# Editing a nanobody against a MobA-like NTP transferase

Our target was a MobA-like NTP transferase domain-containing protein from Chloroflexota.

Target sequence: MHCMILAGGTVGPDDPLYAYTQGRPKALIDMAGQTMLERVVAALQGSPHVEDIVVVGIPAETLADAGLSFARPIAALPDAGSMIANMLAGAAWLRHNRPGAEVILGCSADIPTITRQTVDEFVEACRPWDKGVYYNLVSRARLEARFPNSRRTYSRYRDVEAAGGDMVIARLDVLDNNRALIDSLTKARKQPWRIAALVGPRLLIKFLFHRVTITDIEHTAGRIIGAPVKVILDGPPELAMDADKPFQVDILRADIAHHHTTL

Starting nanobody, numbered sequentially: QVQLQESGGGLVQAGGSLRLSCAASRSFELVLGLNWYRQPPGMQRELVATIIIEGLILYADSVKGRFTISRDRARNTVYLQMNSLKPEDTGVYYCNALVLGLRRLQFQFYWGQGTQVTVSS

Folding the sequences together gives this model.
């Protein structure tokens, strides 16, 4: 399947990460000798499940100027102004340039500890790839075992505490069939009650009492998007360890330095 | 990520009043509800009041008619007006936010650090 990497967003001088980026794209932060983007692309290109890759959020000339090294060529699209806009731009590029594509792999550029094995574990867990969307959750137990003292935020469900992973398998036609919903999400920051109304008060109240199950999430999401949704529990912990803060960058650099020299 | 900061706790005589406030930080996440919990000494944390959607307000039975939850949307702040306070209302009061993360479209709870309320007899 083809892959979309979401690598957009600006790190301004007031963001604590600015000391690490110094005005360059976040995906170009050094992770023990290679950029974060190079490590994510290497893990993806190492998998037999991954065909072409489109990186959305960094202009092609910016990547060329950075002198990055990839095992195979990648496509690059500039930042469209938001994560949702970048996702739509990547989907449009794939429909135009890869007209046979039906199912895509999506991830963020800020999960630099992933490996080919991480990618293969997630993709194989989603077989036979017949649902509209595959999300993943990583249990607190699995995440803390891999990354002690992660400071990751967890959601409490009825039967598990878990964090969301940054890798998704989705059908391209789900995006096409949900353009109105996607447009509503673009506006949701100003009118959050629209999204709350779609979810409904019953599920929201169940969250207050820690009674929400994974099945409740799958059913609610499936109803909203009009296609089957599957949540993979318990996904690879590397999917849920992103580089959003200086502390996280430091943990991930140390982990990569240890594992890439010994593994 | 949403950060929450409570204020307005303190010591008060039985029958008195306090007003707690909780400011939520701005983030890329959608704040769908703001809630108050409390933890009495030696007991488990319990829900006191919630605003989930405009017009959906819930109170614990023990505080109905005495406590009022309200929201200032412009300041992204929730208040708890506590009247006719009783010694049983003593505890640490926590602000809580129910949010939808737009990055992963995932529901999450964020907790404040808590503020102490002590009602003397």
């Amino acid at each position: 399947m083809h892959c979309m990497i979401l690598a957009g967003g600006t790190v301004g001088p007031d963001d604590p990460l600015y000391a690490y980026t110094q005005g360059r794209p976040k995906a170009l932060i050094d992770m023990a000798g290679q950029t974060m983007l190079e490590r994510v692309v290497a893990a993806l290109q190492g998998s037999p499940h991954v065909e072409d890759i489109v990186v959305v959020g960094i202009p092609a000339e910016t990547l060329a100027d950075a002198g990055l090294s990839f095992a195979r060529p990648i496509a690059a699209l500039p930042d469209a102004g938001s994560m949702i806009a970048n996702m739509l731009a990547g989907a449009a590029w794939l429909r135009h340039n890869r007209p046979g594509a039906e199912v895509i792999l999506g991830c963020s550029a800020d999960i630099p500890t992933i490996t080919r094995q991480t990618v293969d574990e997630f993709v194989e867990a989603c077989r036979p790839w017949d649902k509209g969307v595959y999300y993943n959750l990583v249990s607190r137990a699995r995440l803390e075992a891999r990354f002690p003292n992660s400071r990751r935020t967890y959601s409490r469900y009825r039967d598990v505490e878990a964090a969301g992973g940054d890798m998704v398998i989705a059908r391209l036609d789900v995006l096409d069939n949900n353009r109105a919903l996607i447009d509503s999400l673009t506006k949701a920051r100003k009118q959050p009650w629209r999204i709350a109304a779609l979810v409904g008060p019953r599920l929201l109240i169940k969250f207050l009492f820690h009674r929400v199950t994974i099945t409740d999430i799958e059913h609610t999401a499936g109803r909203i998007i009009g296609a089957p949704v599957k949540v993979i529990l318990d996904g690879p912990p590397e999917l849920a360890m992103d580089a959003d803060k200086p502390f996280q960058v430091d943990i991930l650099r140390a982990d990569i330095a240890h594992h890439h020299t010994t593994l | 990520q949403v950060q929450l900061q409570e204020s307005g706790g303190g010591l008060v005589q039985a029958g008195g009043s306090l007003r707690l406030s909780c400011a939520a930080s701005r983030s890329f996440e959608l704040v769908l509800g703001l809630n108050w919990y409390r933890q009495p000494p030696g007991m488990q944390r319990e829900l006191v009041a919630t605003i989930i959607i405009e017009g959906l307000i819930l109170y614990a039975d023990s505080v109905k008619g005495r406590f009022t939850i309200s929201r200032d949307r412009a300041r992204n702040t929730v208040y708890l007006q506590m009247n006719s306070l009783k010694p049983e209302d003593t505890g640490v009061y926590y602000c809580n936010a129910l949010v939808l993360g737009l990055r992963r479209l995932q529901f999450q709870f964020y907790w404040g650090q808590g503020t102490q309320v002590t009602v003397s007899s």

Every structure and binding effect here came from computation, not measurement.

## The helical face and the acidic pocket

We began with p.Leu32Phe + p.Glu54Leu + p.Leu105Arg. The binder's Leu32, in CDR1, rested on target Pro192 and Ala196; Glu54, in CDR2, met target Trp193; and Leu105, in CDR3, grazed target Tyr135. With these edits applied, predicted binding went down sharply. No reliable pose emerged, so the contacts could not tell us why.

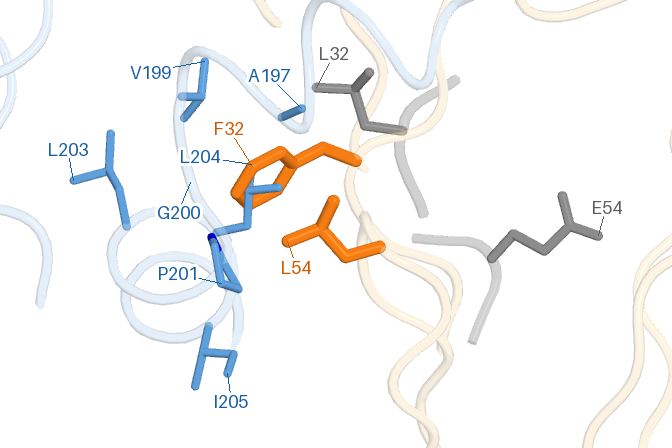
Edits p.Leu32Phe + p.Glu54Leu, overlaid on the earlier pose near target Ala197, Pro201 and Leu204, with old side chains gray, new ones orange and target residues blue. Each close-up shows one of several predicted models, with close polar atoms joined by dashes; the discussion ignores those that don't recur across predictions.

Next came p.Glu54Ile + p.Arg103Glu + p.Arg104Lys + p.Phe107Ser. Binder Arg103 formed salt bridges with a pocket of target aspartates, Asp110, Asp166, Asp242 and Asp244, two of which Arg104 shared. Glu54 touched target Trp193, and Phe107 target Val199, Leu204 and Phe207. There was reason to expect far weaker binding. The pose was uncertain, but an acid among aspartates would plausibly be repelled.

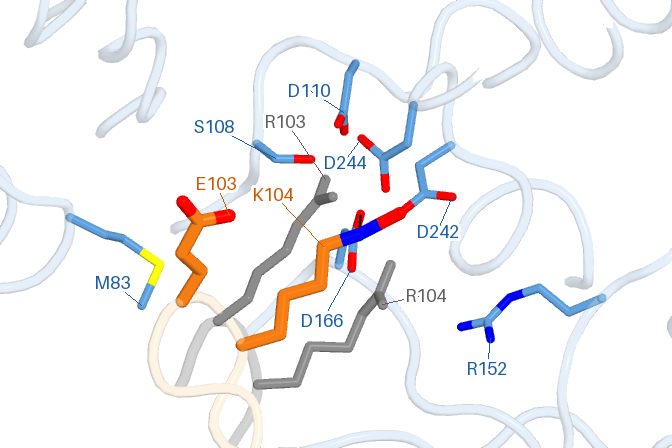
Edits p.Arg103Glu + p.Arg104Lys beside target Asp110, Asp166, Asp242 and Asp244.

In p.Arg26Leu + p.Leu98Ile, binder Arg26 had no steady partner, while Leu98 lay against target Leu204 and Phe207. For this design, we expected much stronger binding than the baseline's, and it became the new baseline. Leu26 reached target Arg189, and Ile98 met target Phe207 and Leu208. Removing a positive charge near that arginine may have helped, though neither edit was isolated.

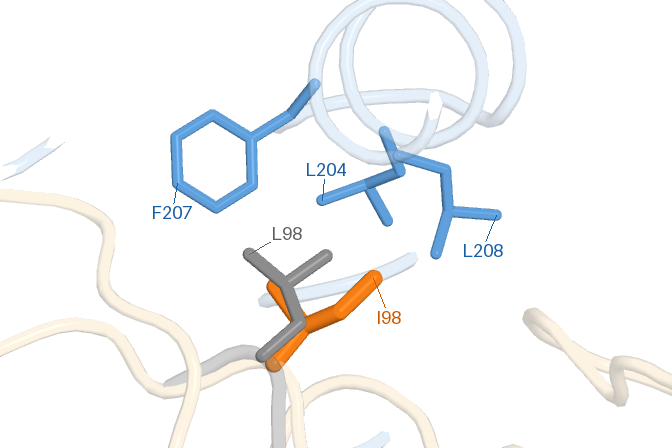
Edit p.Leu98Ile with target Leu204, Phe207 and Leu208.

## CDR3 and its neighbors

Then came p.Glu29Asp + p.Arg104His + p.Phe107Leu. Binder Glu29 made no lasting contact. Arg104 paired with target Asp166 and Asp242 but sat near target Arg152, and Phe107 covered target Val199, Leu203 and Phe207. Predicted affinity improved, and all three edits were kept.

His104 hydrogen-bonded to both aspartates and Arg152, perhaps easing repulsion while preserving polar contacts. Leu107 retained target Phe207 and a backbone hydrogen bond to target Ser155. Asp29 found no partner, and binder Leu26 lost its contact.

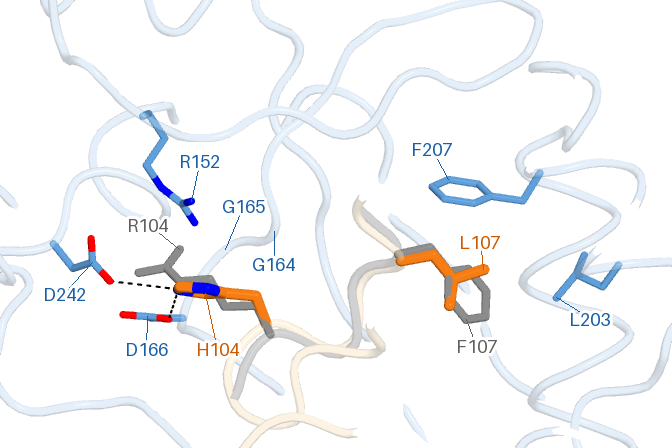
Edits p.Arg104His + p.Phe107Leu with target Arg152, Asp166, Phe207 and Asp242.

In p.Val31Leu + p.Gln108Val, binder Val31 had only brushed target Pro192, and Gln108 had leaned on target Thr153. Under these edits, modelled binding was essentially unaffected, so the baseline stayed. Both replacements kept the same partners, suggesting some tolerance at these positions.

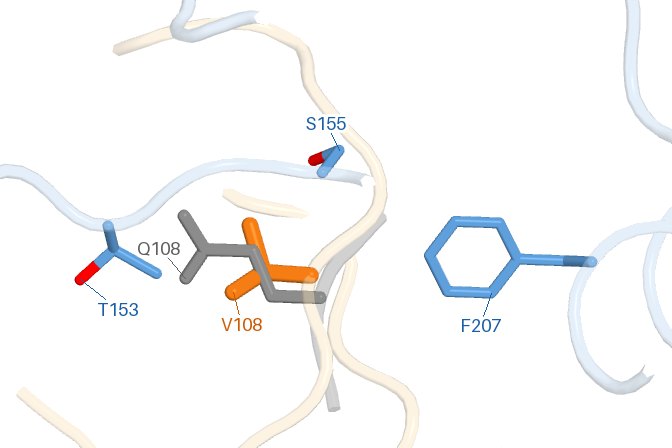
Edit p.Gln108Val near target Thr153, Ser155 and Phe207.

We turned to p.Leu32Gln + p.Ile98Lys + p.Arg103Lys + p.Leu107Tyr. Binder Leu32 touched target Ile195, Ala196 and Leu204; Ile98 and Leu107 shared target Phe207; and Arg103 occupied the acidic pocket. With this set applied, computed binding fell steeply, and no dependable pose remained. Putting polar or charged groups against a hydrophobic surface was a likely cost.

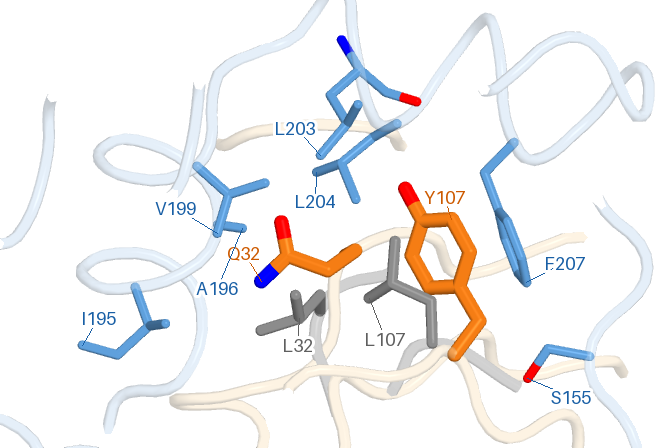
Edits p.Leu32Gln + p.Leu107Tyr, overlaid on the earlier pose near target Ile195, Ala196 and Phe207.

The next design carried p.Ile52Leu + p.Leu56Thr + p.Arg103Lys + p.Phe109Gln. Binder Ile52 contacted target Ile205, while Leu56 skimmed target Pro201 and Ile205. Arg103 held the aspartates, and Phe109 lay on target Phe207, Leu208 and His210. There was reason to expect stronger binding, and this became the baseline.

Leu52 and Thr56 both settled on target Pro201, with Leu52 also reaching Leu204. Gln109 kept target Phe207 and hydrogen-bonded to His210. Lys103 preserved the salt bridges, so lysine alone probably did not explain the previous loss. The gain belonged to the set as a whole.

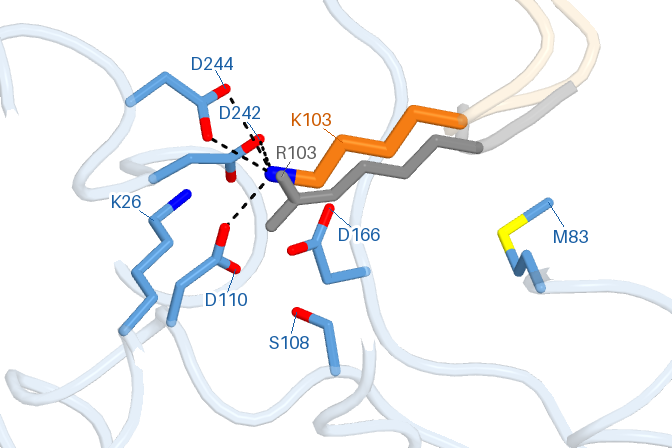
Edit p.Arg103Lys among target Lys26, Asp110, Asp166, Asp242 and Asp244.

## The loops over the target's helices

With p.Leu32Thr + p.Leu52Val + p.Leu58Phe, three binder leucines changed. On the target, Leu32 had touched Ile195, Ala196 and Leu204; Leu52, Pro201 and Leu204; and Leu58, Ile205 and Phe209. We expected this design to bind far more weakly than the baseline. Thr32 lost Ile195, Phe58 lost Ile205, and binder Ile53 slid off target Pro192 and Trp193. Val52 kept its partners, but the altered shapes may have unsettled the loops' fit.

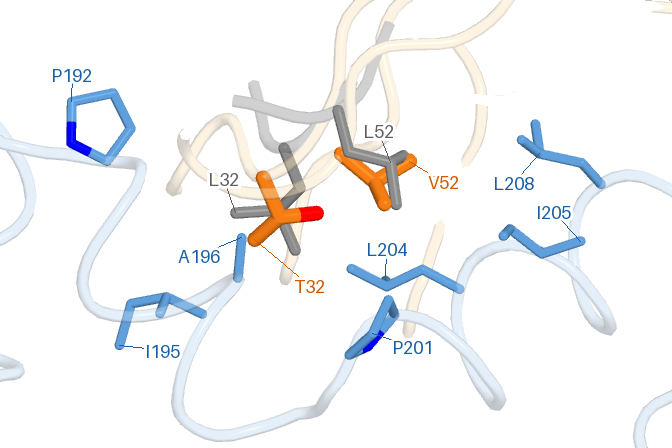
Edits p.Leu32Thr + p.Leu52Val with target Ile195, Ala196, Pro201 and Leu204.

Next, p.Val31Leu + p.Ile98Leu revisited two binder positions. Val31 grazed target Pro192, and Ile98 touched target Leu204, Phe207 and Leu208. Computed affinity improved, and both edits were carried forward. Their partners were unchanged, so the contacts did not explain the gain. Since Leu98 was the original residue, this hinted that the earlier large gain owed more to binder Leu26, although the surroundings had changed.

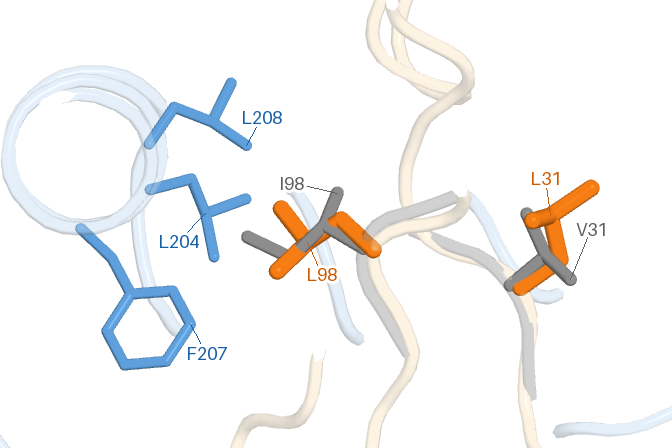
Edits p.Val31Leu + p.Ile98Leu, shown with target Leu204, Phe207 and Leu208.

In p.Ile53Ser + p.Glu54Ala, binder Ile53 had rested on target Pro192 and Trp193, and Glu54 on target Ala196. Under this pair, predicted binding was about the same, and the baseline stood. Ser53 gave up Pro192 while Ala54 added target Ala197, so small losses and gains may have cancelled.

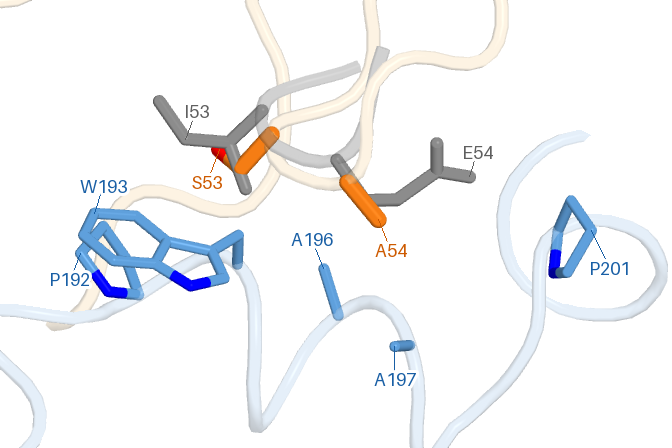
Edits p.Ile53Ser + p.Glu54Ala beside target Pro192, Trp193, Ala196 and Ala197.

Then came p.Asn35Arg + p.Leu58Arg, where binder Asn35 had touched target Leu208, and Leu58 target Phe209. With both applied, modelled binding dropped sharply. Arg35 hydrogen-bonded to the Leu208 backbone, but binder Tyr37 and Thr50 lost their hold on that residue, and Arg58 had no stable contact. Long, charged side chains seemed poorly suited to this greasy patch.

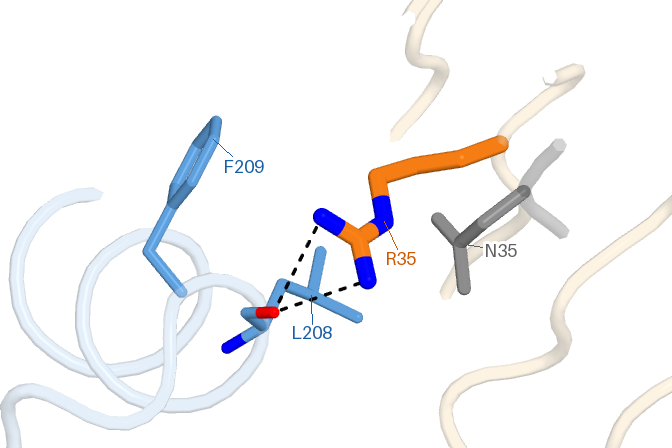
Edit p.Asn35Arg next to target Leu208 and Phe209.

## Around target Phe207 and the nearby strands

In p.Asn35Leu + p.Lys103Arg + p.Leu107Lys, binder Asn35 had met target Leu208, Lys103 the aspartates, and Leu107 target Leu204 and Phe207. There was reason to expect much weaker binding, and the binder could not be placed with confidence. Earlier baselines had accommodated Arg103, so suspicion fell on Lys107, a charge facing hydrophobic residues, or on Leu35.

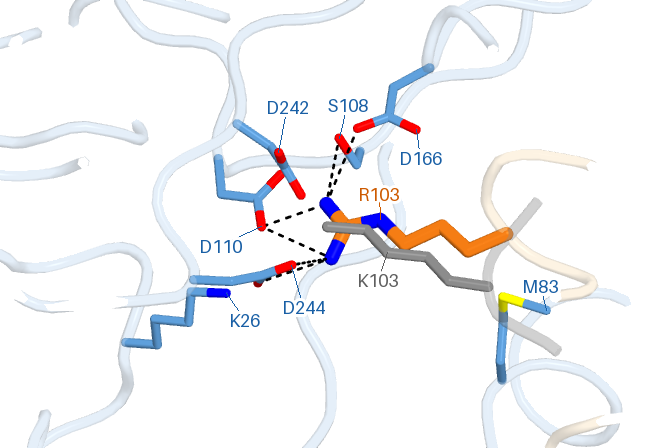
Edit p.Lys103Arg with target Asp110, Asp166, Asp242 and Asp244.

We moved to p.Leu58Arg + p.Leu98Trp. Binder Leu58 lay against target Phe209, and Leu98 nestled among target Leu204, Phe207 and Leu208. For this design, we expected binding far below the baseline's. No trustworthy pose resulted. Tryptophan may have been too bulky, and Arg58 had now appeared in two large losses, though never alone.

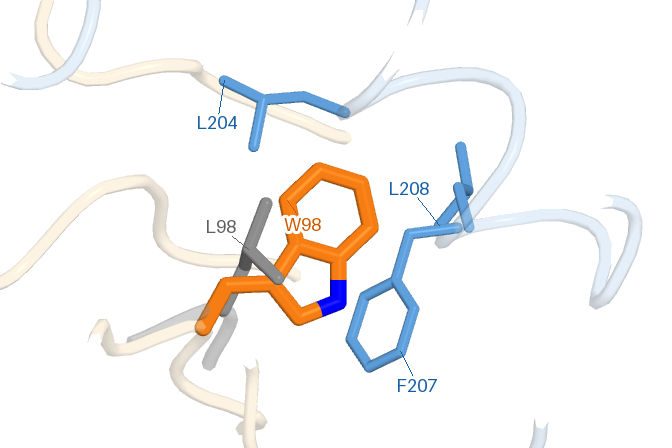
Edit p.Leu98Trp with target Leu204, Phe207 and Leu208.

Next was p.Leu32Thr + p.Ile53Trp + p.Leu107Val. Binder Leu32 touched target Ile195 and Ala196, Ile53 target Pro192 and Trp193, and Leu107 target Leu204 and Phe207. Predicted affinity worsened. Val107 kept its contacts, but Trp53 lost Trp193, and Thr32 again lost Ile195, perhaps being too short to reach it. Binder Tyr37 and Gln109 also lost their hydrogen bonds to the target.

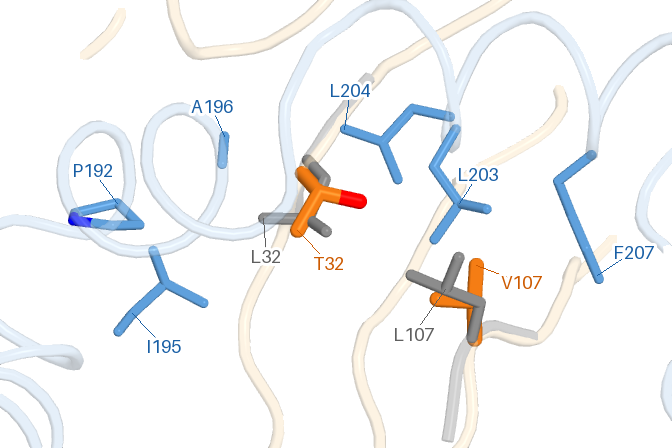
Edits p.Leu32Thr + p.Leu107Val near target Ile195, Ala196, Leu204 and Phe207.

In p.His104Lys + p.Gln106Asn, binder His104 had hydrogen-bonded to target Gly164 and Asp166, and Gln106 to target Ser155, Tyr157, Ala162 and Gly164. Under these edits, computed binding barely moved, and the baseline remained. Lys104 formed salt bridges with target Asp166 and Asp242, though close to target Arg152, while the shorter Asn106 lost its hydrogen bonds. These effects may have offset each other.

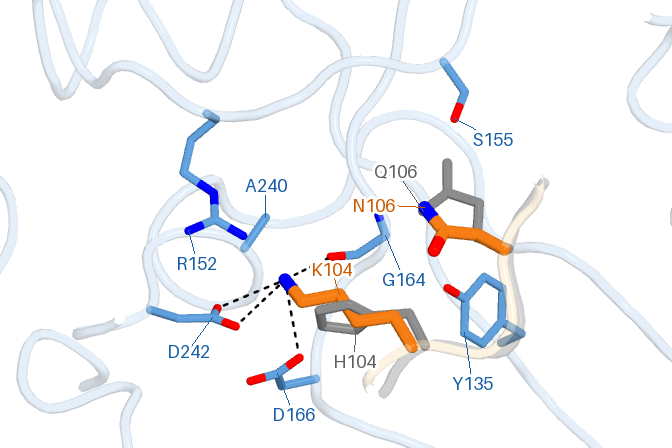
Edits p.His104Lys + p.Gln106Asn with target Arg152, Ser155, Gly164, Asp166 and Asp242.

## The whole interface

The best design carried p.Arg26Leu + p.Glu29Asp + p.Val31Leu + p.Ile52Leu + p.Leu56Thr + p.Arg103Lys + p.Arg104His + p.Phe107Leu + p.Phe109Gln. It had a confidently modelled interface and was predicted to bind far better than the start.

Its sequence: QVQLQESGGGLVQAGGSLRLSCAASLSFDLLLGLNWYRQPPGMQRELVATILIEGTILYADSVKGRFTISRDRARNTVYLQMNSLKPEDTGVYYCNALVLGLKHLQLQQYWGQGTQVTVSS

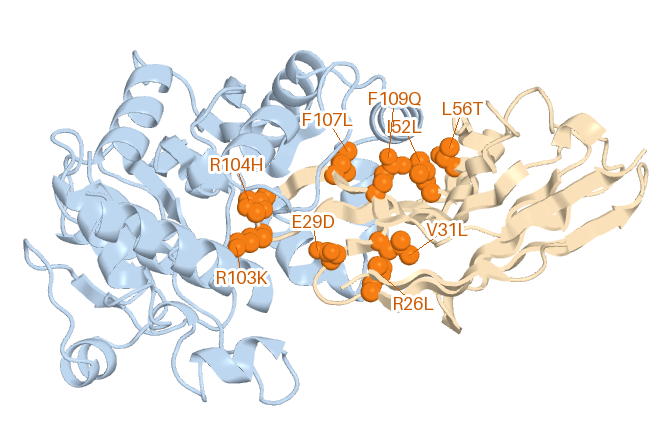
The final complex, with the target pale blue, the binder pale orange and side chains differing from the start as orange spheres.

So what did this target want? In its acidic pocket, the predictions favored a positive charge at binder position 103, either lysine or arginine, and a hydrogen-bond donor such as histidine at 104. Along its helices, from Ile195 to Phe209, they favored leucines at binder positions 32, 52, 58, 98 and 107, with binder Tyr37 and Gln109 supplying hydrogen bonds. Binder positions 53, 54 and 108 appeared to tolerate smaller side chains.

The predictions disfavored designs that put an acid at binder position 103, replaced Leu32, placed tryptophan at 53 or 98, or brought positive charge to 35, 58, 98 or 107. Because edits always came in groups, each of these preferences remained an inference.